Client: The target is ADP-ribosylation factor-like protein 3 from Aphanomyces astaci, a small GTPase, possibly shown as a single domain, and the binder is a nanobody. How does the starting design sit? Both chains are numbered sequentially from their first residue.
Target sequence: MISLFWGLWQYLFSKAEVHLLIIGLDYAGKTTLLEQLKTMFGKKAGIPLDKIPPTVGLNIAKVDISRTNVIFWDLGGQERLRAIWSKYYSESHGVVFVVDSSDPARFDEARAALASMLAHPELSDVPLLVLANKSDLDTAQTSAELTARLELDRLAESHQWTQRPISALTTSGIADAVTWFVSAVKQTDRFQAKQQQATNSRV
Starting binder sequence: QVQLVESGGGLVRTGGSLRLSCAASGSDLSDLRFKWYRQAPGLQREWIATIEVAGFTLYASSVEGRFTGSRENEETVYLYLNNLEPEDTAVYYCEVYKLDTKENYWGQGTQVTVSS

Folding the sequences together gives this model.
């Protein structure tokens, strides 16, 4: 009785609860961010959660943040699978956009990439976290400059969004930003609606 | 190993049009993302267009509506330059990024000169 109940409880606890997409230009620091998230929040030791198959060949971090099971997905390098991208978008609860704040020469490119992503119908109401990476560098632009150059007020007008400075290299700002974002995502109508869909699909 | 050759540059009057091409050669030419850049004398190299593996395109604010990128096949892309202005005078560069190896390659550039 107790071992069966405990096994079921462990299975339910191990399910990913929040699904977050990571987007951004190449060399913005997405890979470093994913590794830091795994280091800061990813554990395999001591709990039946380590029975979950390891993530292999994917840009994914499955982690625990504030006792919430979170998966971060970077679809970069999977462009050959474009036909199923709408399914990944439709299952996401939030988007994390990583931008190199020290490289203003690429801000227009970053703006164009963000605009294209947010134009997808499956992401029309998605909460957005903008991570201004490399904020530790003396060439890092201000939050106000980044907001203006990425046109965030216009592009994300219909989204809940915020911008946080981070350094993926030094870990500065990461924990605060993702902890806040996970809590905010769970309070959105989008999250609630997708939880209801997931419950209805289990039949 | 990938090599890139840009072509199609030249001298054109204001309001004219050109078609630039970028052709990749070498081994393993699948999953290539192409980008176009330009560099005017004394200025930093400016990103102007991206042609993704799946064929959709992104444009810089400075050229959107005037320039059109297209993919001919896995190895060749075009950039159509329309309504050219003297400020478009620059060397135009093609970059290829291989998604599987995360390596990038650059061409030598093609000159575009727009006279008044």
């Amino acid at each position: 009785m107790i071992s069966l109940f405990w096994g079921l409880w462990q299975y339910l606890f191990s399910k990913a609860e929040v699904h977050l997409l990571i987007i951004g230009l190449d060399y913005a620091g997405k890979t470093t961010l994913l590794e830091q998230l795994k280091t800061m929040f990813g554990k395999k030791a001591g709990i039946p959660l380590d029975k979950i198959p390891p993530t292999v060949g994917l840009n994914i971090a499955k982690v625990d943040i504030s006792r919430t099971n979170v998966i971060f997905w970077d679809l970069g390098g999977q462009e050959r699978l474009r036909a199923i991208w709408s399914k990944y978008y439709s299952e996401s609860h939030g988007v994390v956009f990583v931008v190199d704040s020290s490289d203003p020469a690429r801000f227009d490119e970053a703006r164009a990439a963000l605009a294209s992503m947010l134009a997808h119908p499956e992401l029309s109401d998605v909460p957005l976290l903008v991570l201004a990476n490399k904020s530790d560098l003396d060439t890092a632009q201000t939050s106000a400059e980044l907001t203006a150059r990425l046109e965030l007020d216009r592009l994300a007008e219909s989204h809940q969004w915020t911008q946080r400075p981070i350094s993926a290299l030094t870990t500065s700002g990461i924990a605060d930003a993702v902890t806040w974002f996970v809590s905010a995502v769970k309070q959105t109508d989008r999250f609630q609606a997708k939880q209801q869909q997931a419950t209805n699909s289990r039949v | 190993q990938v090599q890139l050759v840009e072509s199609g540059g030249g001298l054109v009057r204001t309001g004219g049009s050109l078609r630039l091409s970028c052709a990749a050669s070498g081994s393993d030419l699948s999953d290539l993302r192409f980008k176009w850049y330009r560099q005017a004398p004394g200025l930093q190299r400016e990103w102007i267009a991206t042609i993704e593996v799946a064929g959709f395109t992104l444009y810089a604010s400075s050229v959107e509506g005037r320039f059109t990128g297209s993919r001919e096949n896995e190895e060749t892309v075009y950039l159509y330059l329309n309504n050219l202005e003297p400020e478009d005078t620059a060397v135009y560069y093609c970059e290829v990024y291989k998604l599987d190896t995360k390596e990038n390659y650059w061409g030598q550039g093609t000159q575009v000169t727009v006279s008044s």

Consultant: The structures and the outcomes here are all computed: each binding label comes from interface scores on predicted structures, not from a measurement. In the starting model, the nanobody lies across target loops holding D26, Y27, G76, G77, E79 and R80, and helical residues from R82 to S116. From CDR1, the binder's D31 pairs with the target's R80, R33 with D26 and E79, and K35 with E109, though K35 also sits near the like-charged R106. The framework residue W47 rests on D108, E109 and A112, while S61 hydrogen-bonds to D108 and R111. In CDR2, A54 lies against R82 and L58 covers A112 and A113, while E52 is uncomfortably near E79, another acid. L99, in CDR3, leans on E79.

Client: The first step is L to V at position 58, in CDR2. What is at stake there?

Consultant: L58 is an apolar contact, resting on the target's A112 and A113. The substitution is predicted to impair binding severely, so the starting design remains the incumbent. V58 gives no reliable docked model, so its contacts can't be read. A plausible reason is that the smaller V fills less of the apolar space beside the two alanines.

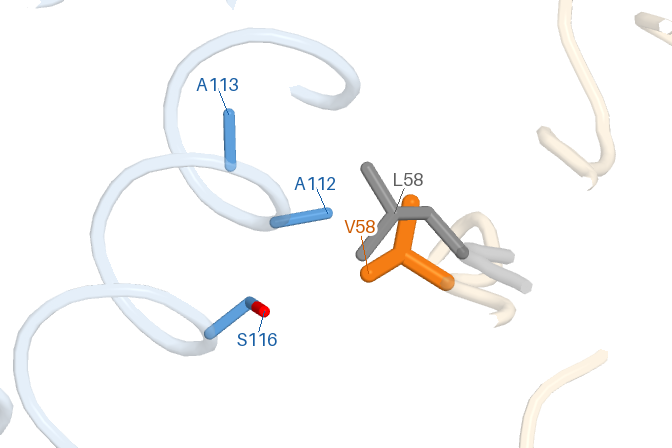
L to V at position 58, with the old side chain in gray, the new one in orange and the target's A112, A113 and S116 in blue. Throughout, dashed lines are the polar contacts of just the one model drawn; a bond that most other predictions lack is treated as absent in the text.

Client: Next, two substitutions together: D to G at position 31 and T to N at position 50. What were those residues doing?

Consultant: The binder's D31, in CDR1, forms a salt bridge with the target's R80, while T50, in CDR2, only grazes E109. Predicted affinity decreases by a large margin, and the incumbent stays. The model finds no dependable placement for the double variant. G31 gives up the charge facing R80, but the step can't show which substitution matters, and the contacts don't settle it.

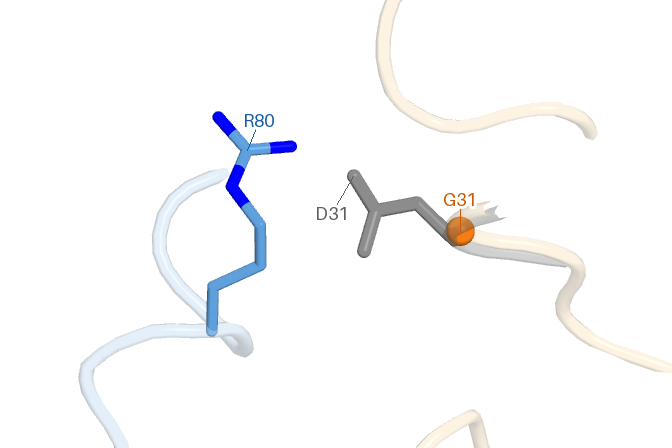
D to G at position 31, laid onto the earlier design's pose, near the target's R80.

Client: Then L to R at position 99, in CDR3. The target has acids nearby, doesn't it?

Consultant: It does: L99 itself leans on the target's E79. Even so, the variant scores below the incumbent, plainly though not drastically, and is set aside. R99 forms salt bridges with D26 and E79 and reaches G76 and G77, and V53 gains contact with E79. Against that, R99 comes close to the target's K30, and A54 loses its contact with R82. Like charges near K30 may offset the new salt bridges.

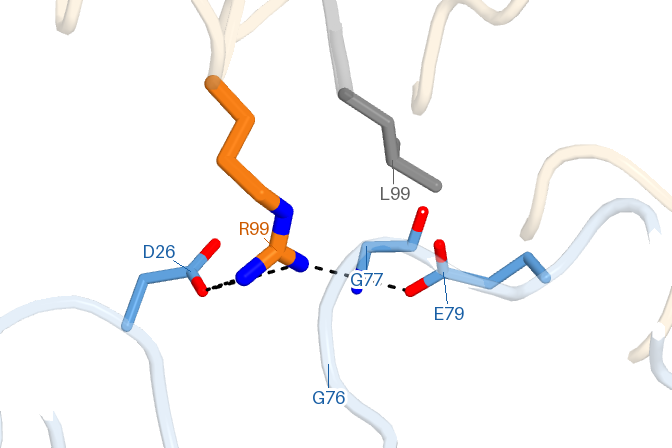
L to R at position 99, with the target's D26, G76, G77 and E79.

Client: The following step is F to E at position 56, in CDR2. What does the F contribute?

Consultant: Little: F56 only brushes the target's R82 and S116. The substitution is predicted to improve binding, and E56 is carried forward in a new incumbent. E56 forms a salt bridge with R82 and a hydrogen bond to S116, while D31 loses some of its contact with R80. An acid facing a basic residue probably suits this spot better than an aromatic ring with little to rest on.

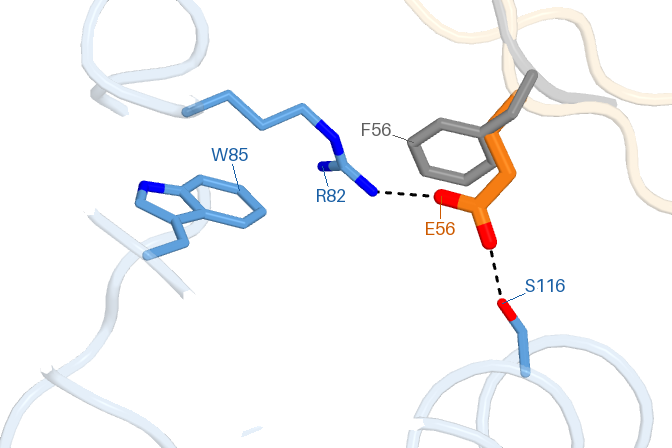
F to E at position 56, with the target's R82, W85 and S116.

Client: Now V to Y at position 53 and A to W at position 54, both in CDR2. What do the smaller residues hold?

Consultant: In the incumbent, V53 rests on the target's E79 and A54 on R82. The pair leaves predicted affinity about where it was, so V53 and A54 stay. Y53 keeps the E79 contact, and W54 touches W85 as well as R82. The contacts don't explain why the extra aromatic surface brings no expected gain.

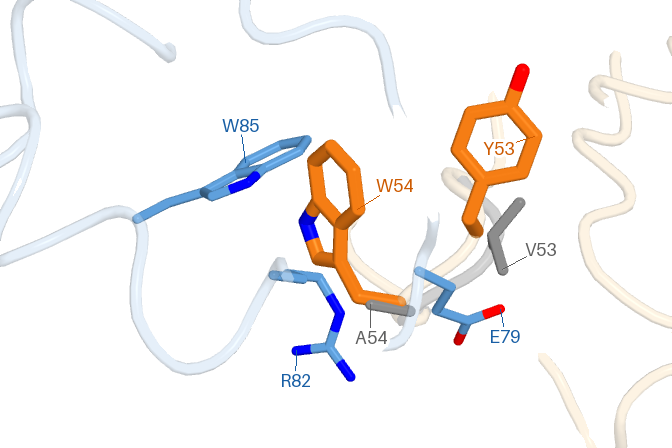
V to Y at position 53 and A to W at position 54, with the target's E79, R82 and W85.

Client: Y to F at position 97, in CDR3, removes just a hydroxyl. Does the target notice?

Consultant: Y97 lies against the target's D26. The variant scores level with the incumbent, which is kept. F97 holds the same contact, so the ring probably matters more here than the hydroxyl.

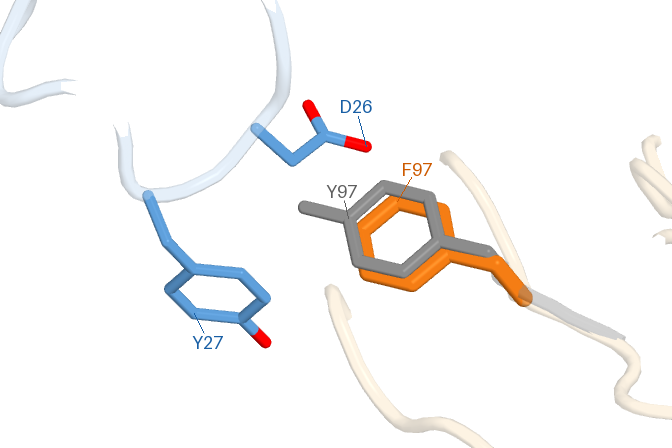
Y to F at position 97, with the target's D26 and Y27.

Client: Back to position 54, this time A to D. Would an acid suit the basic residue there?

Consultant: A54 rests on the target's R82, so the charges look compatible. Yet the substitution is expected to hurt badly, and the incumbent is unchanged. With D54 the predicted complex is too uncertain to interpret. Placing a charge where a small apolar residue sat may be costly, but attraction to R82 would argue the other way, so the cause stays open.

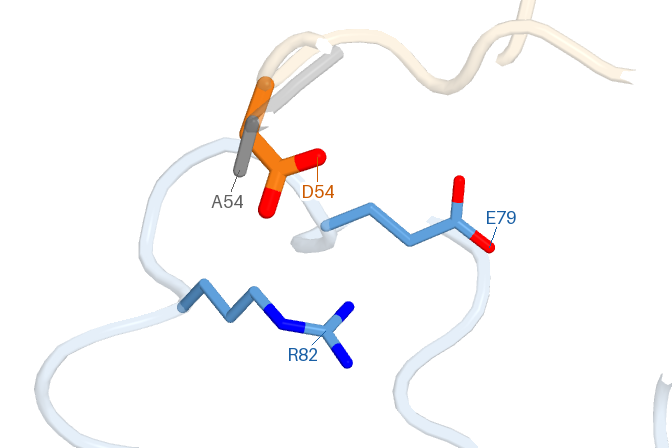
A to D at position 54, with the target's E79 and R82.

Client: What about R to K at position 33, in CDR1, one basic residue for another?

Consultant: R33 forms a salt bridge with the target's D26 in the incumbent. Predicted affinity neither rises nor falls appreciably, and R33 is retained. K33 makes the same salt bridge, which suggests that positive charge is the main requirement.

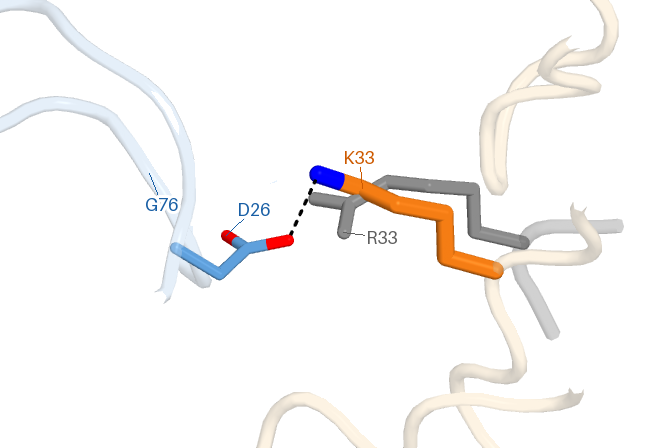
R to K at position 33, with the target's D26 and G76.

Client: D to N at position 31 comes next, changed alone this time. How much is D31 doing now?

Consultant: Not much: in the incumbent it hardly meets the target's R80. No real change in binding is predicted, and D31 stays. N31 hydrogen-bonds to R80 and lies against it, so a polar side chain seems able to stand in for the acid. That also means loss of charge at position 31 can't by itself account for the earlier setback with G31 and N50.

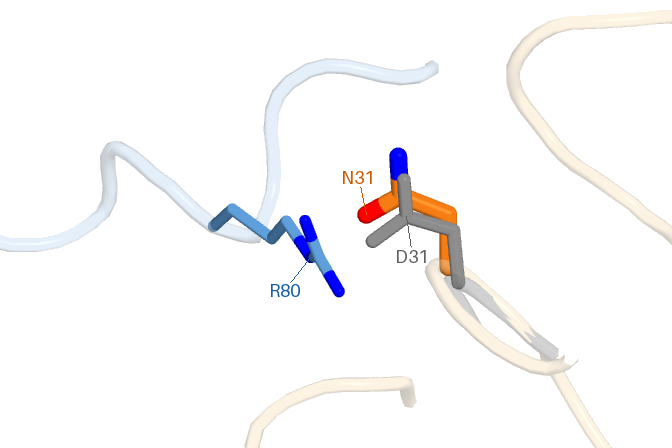
D to N at position 31, with the target's R80.

Client: And T to K at position 50, in CDR2?

Consultant: T50 has only a marginal contact with the target's E109, an acid that a K might be expected to attract. The prediction goes firmly the other way: this variant scores far below the incumbent, which stands. K50 yields no trustworthy arrangement at the interface. The contacts don't explain the drop, since the simple charge argument favors K.

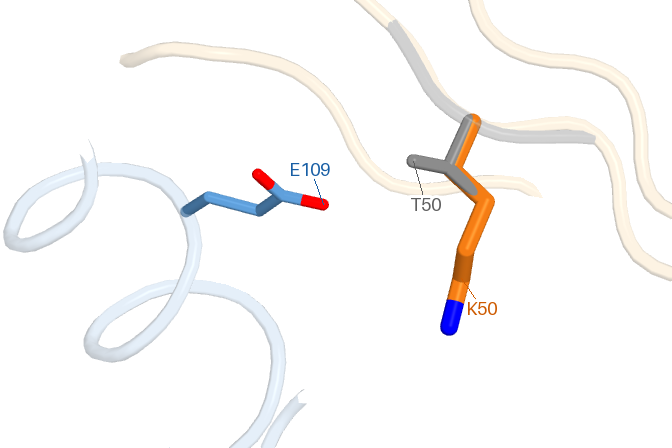
T to K at position 50, laid onto the earlier design's pose, near the target's E109.

Client: Two CDR2 substitutions now: V to R at position 53 and E to Q at position 56. What do they put in play?

Consultant: V53 rests on the target's E79, and E56 holds its salt bridge with R82 and hydrogen bond to S116. Together the substitutions are predicted to impair binding greatly, and neither is adopted. The model no longer places the binder with any assurance. Q56 lacks the charge that pairs with R82, which may contribute, but R53 arrives at the same time and the blame can't be divided.

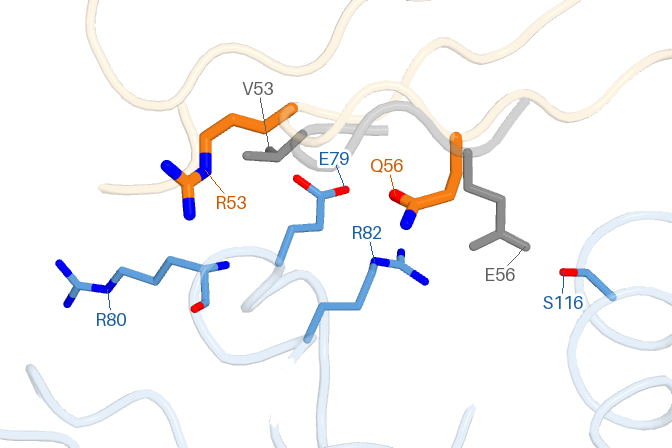
V to R at position 53 and E to Q at position 56, with the target's E79, R80, R82 and S116.

Client: Next, K to R at position 35, in CDR1, with K to E at position 102, in CDR3. What are the two lysines touching?

Consultant: K35 has a salt bridge with the target's E109 but sits near R106, a like charge. K102 just reaches Y27. The pair is expected to help, and both substitutions enter the new incumbent. R35 bridges D26 as well as E109 and lies against E109, though R106 is still close. At position 102 the new hydrogen bond to Y27 comes from the binder's backbone, not the E side chain. E56 also gains contact with R82, and Y97 with Y27. R35's added salt bridge is a likely contributor, but neither substitution is tested alone.

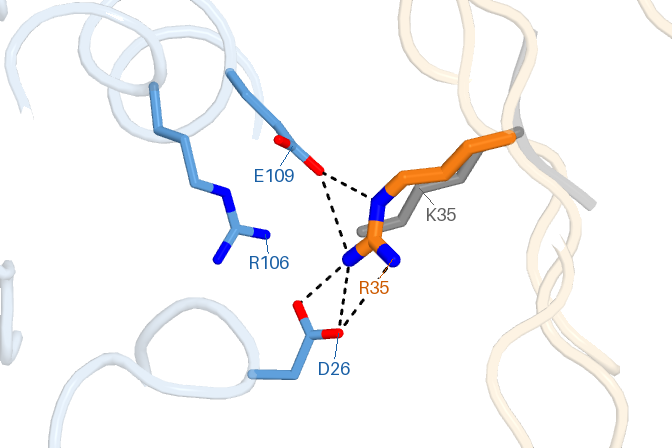
K to R at position 35, with the target's D26, R106 and E109.

Client: Position 99 again, L to F. Does an aromatic ring fit there?

Consultant: L99 leans on the target's E79. The variant and the incumbent come out about equal in predicted affinity, so L99 remains. F99 touches G77 as well as E79, while E56 loses its packing against R82. Both side chains are apolar, which may be why the exchange is tolerated.

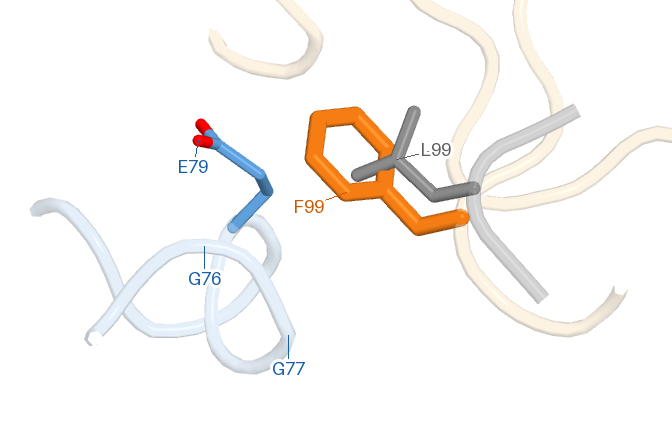
L to F at position 99, with the target's G76, G77 and E79.

Client: Then L to K at position 58 together with Y to H at position 97. What do those two support?

Consultant: L58 covers the target's A112 and A113, and Y97 rests on D26 and Y27. Predicted affinity decreases sharply, leaving the incumbent in place. No credible pose emerges for the pair. A charged K is a poor match for two alanines, which may be part of the trouble, but the share due to H97 is unknown.

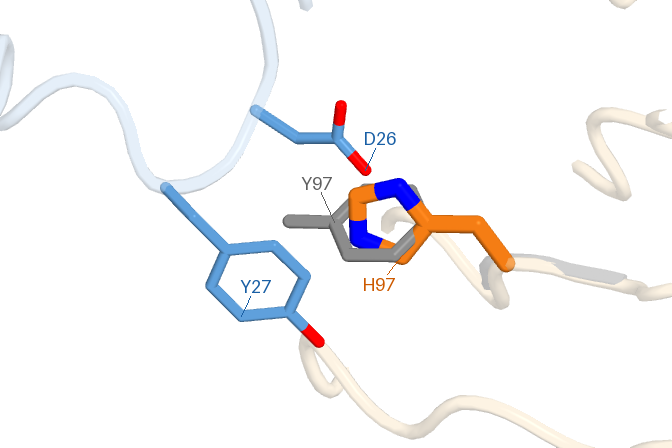
Y to H at position 97, laid onto the earlier design's pose, near the target's D26 and Y27.

Client: And L to Y at position 99 with E to N at position 103, both in CDR3?

Consultant: L99 has its contact with the target's E79, and E103 is at the margin, near Y27. This pair scores below the incumbent, a plain loss, and is not kept. Y99 touches G77 but no longer E79, and N103 has no steady contact. R35 also loses packing on E109, and E56 on R82. The weaker contacts fit the result, though they don't show which substitution is responsible.

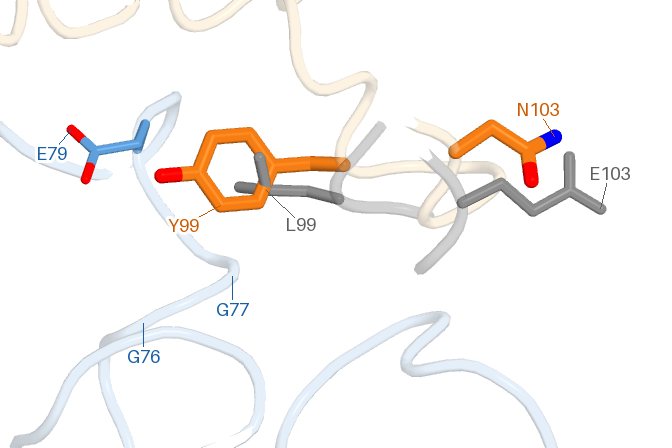
L to Y at position 99 and E to N at position 103, with the target's G76, G77 and E79.

Client: Which design stands at the end, and how does it differ from the start?

Consultant: The best design carries three substitutions: F to E at position 56, K to R at position 35 and K to E at position 102. It is predicted to bind far better than the start, with moderate confidence in the modelled interface. Whether it binds in reality is unknown.
Final binder sequence: QVQLVESGGGLVRTGGSLRLSCAASGSDLSDLRFRWYRQAPGLQREWIATIEVAGETLYASSVEGRFTGSRENEETVYLYLNNLEPEDTAVYYCEVYKLDTEENYWGQGTQVTVSS

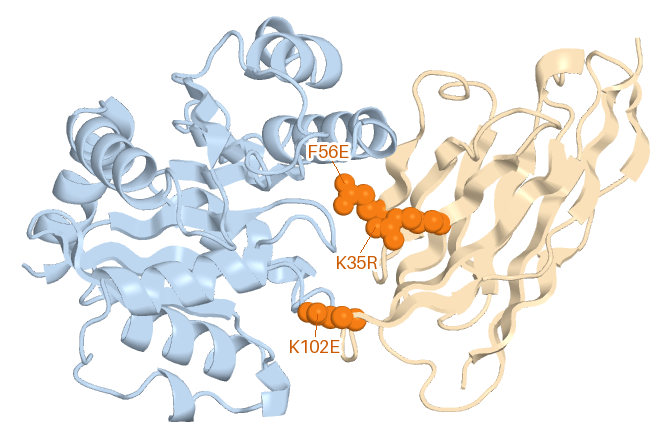
The whole final complex, with the target in pale blue, the binder in pale orange and the side chains that differ from the start as orange spheres.

Client: So what does this target want from a binder?

Consultant: The predictions favor matching charge at the edges and keeping apolar contact where the target offers it. Position 56 wants an acid for the target's R82, the clearest single gain. Position 33 wants a basic residue for D26, and R or K will do. R at position 35 looks favorable for D26 and E109, but its benefit is never separated from that of E102. At position 31, D or N can serve R80.

Position 58 favors L over the target's A112 and A113: V alone is strongly disfavored, and K fails in company with H97. Position 99 favors an apolar L or F; R is worse despite its salt bridges, and Y is worse alongside N103. Position 97 accepts Y or F against D26, with H in doubt. W47 and S61 appear to anchor the framework side but are never varied.

Avoid K at position 50 and D at position 54, even though nearby charges seem to invite them. Position 54 tolerates W when 53 is Y, without a predicted gain, and R at position 53 is suspect but untested alone. The broader lesson is that a plausible new salt bridge is not enough: the predictions favor it only where the rest of the interface stays in place.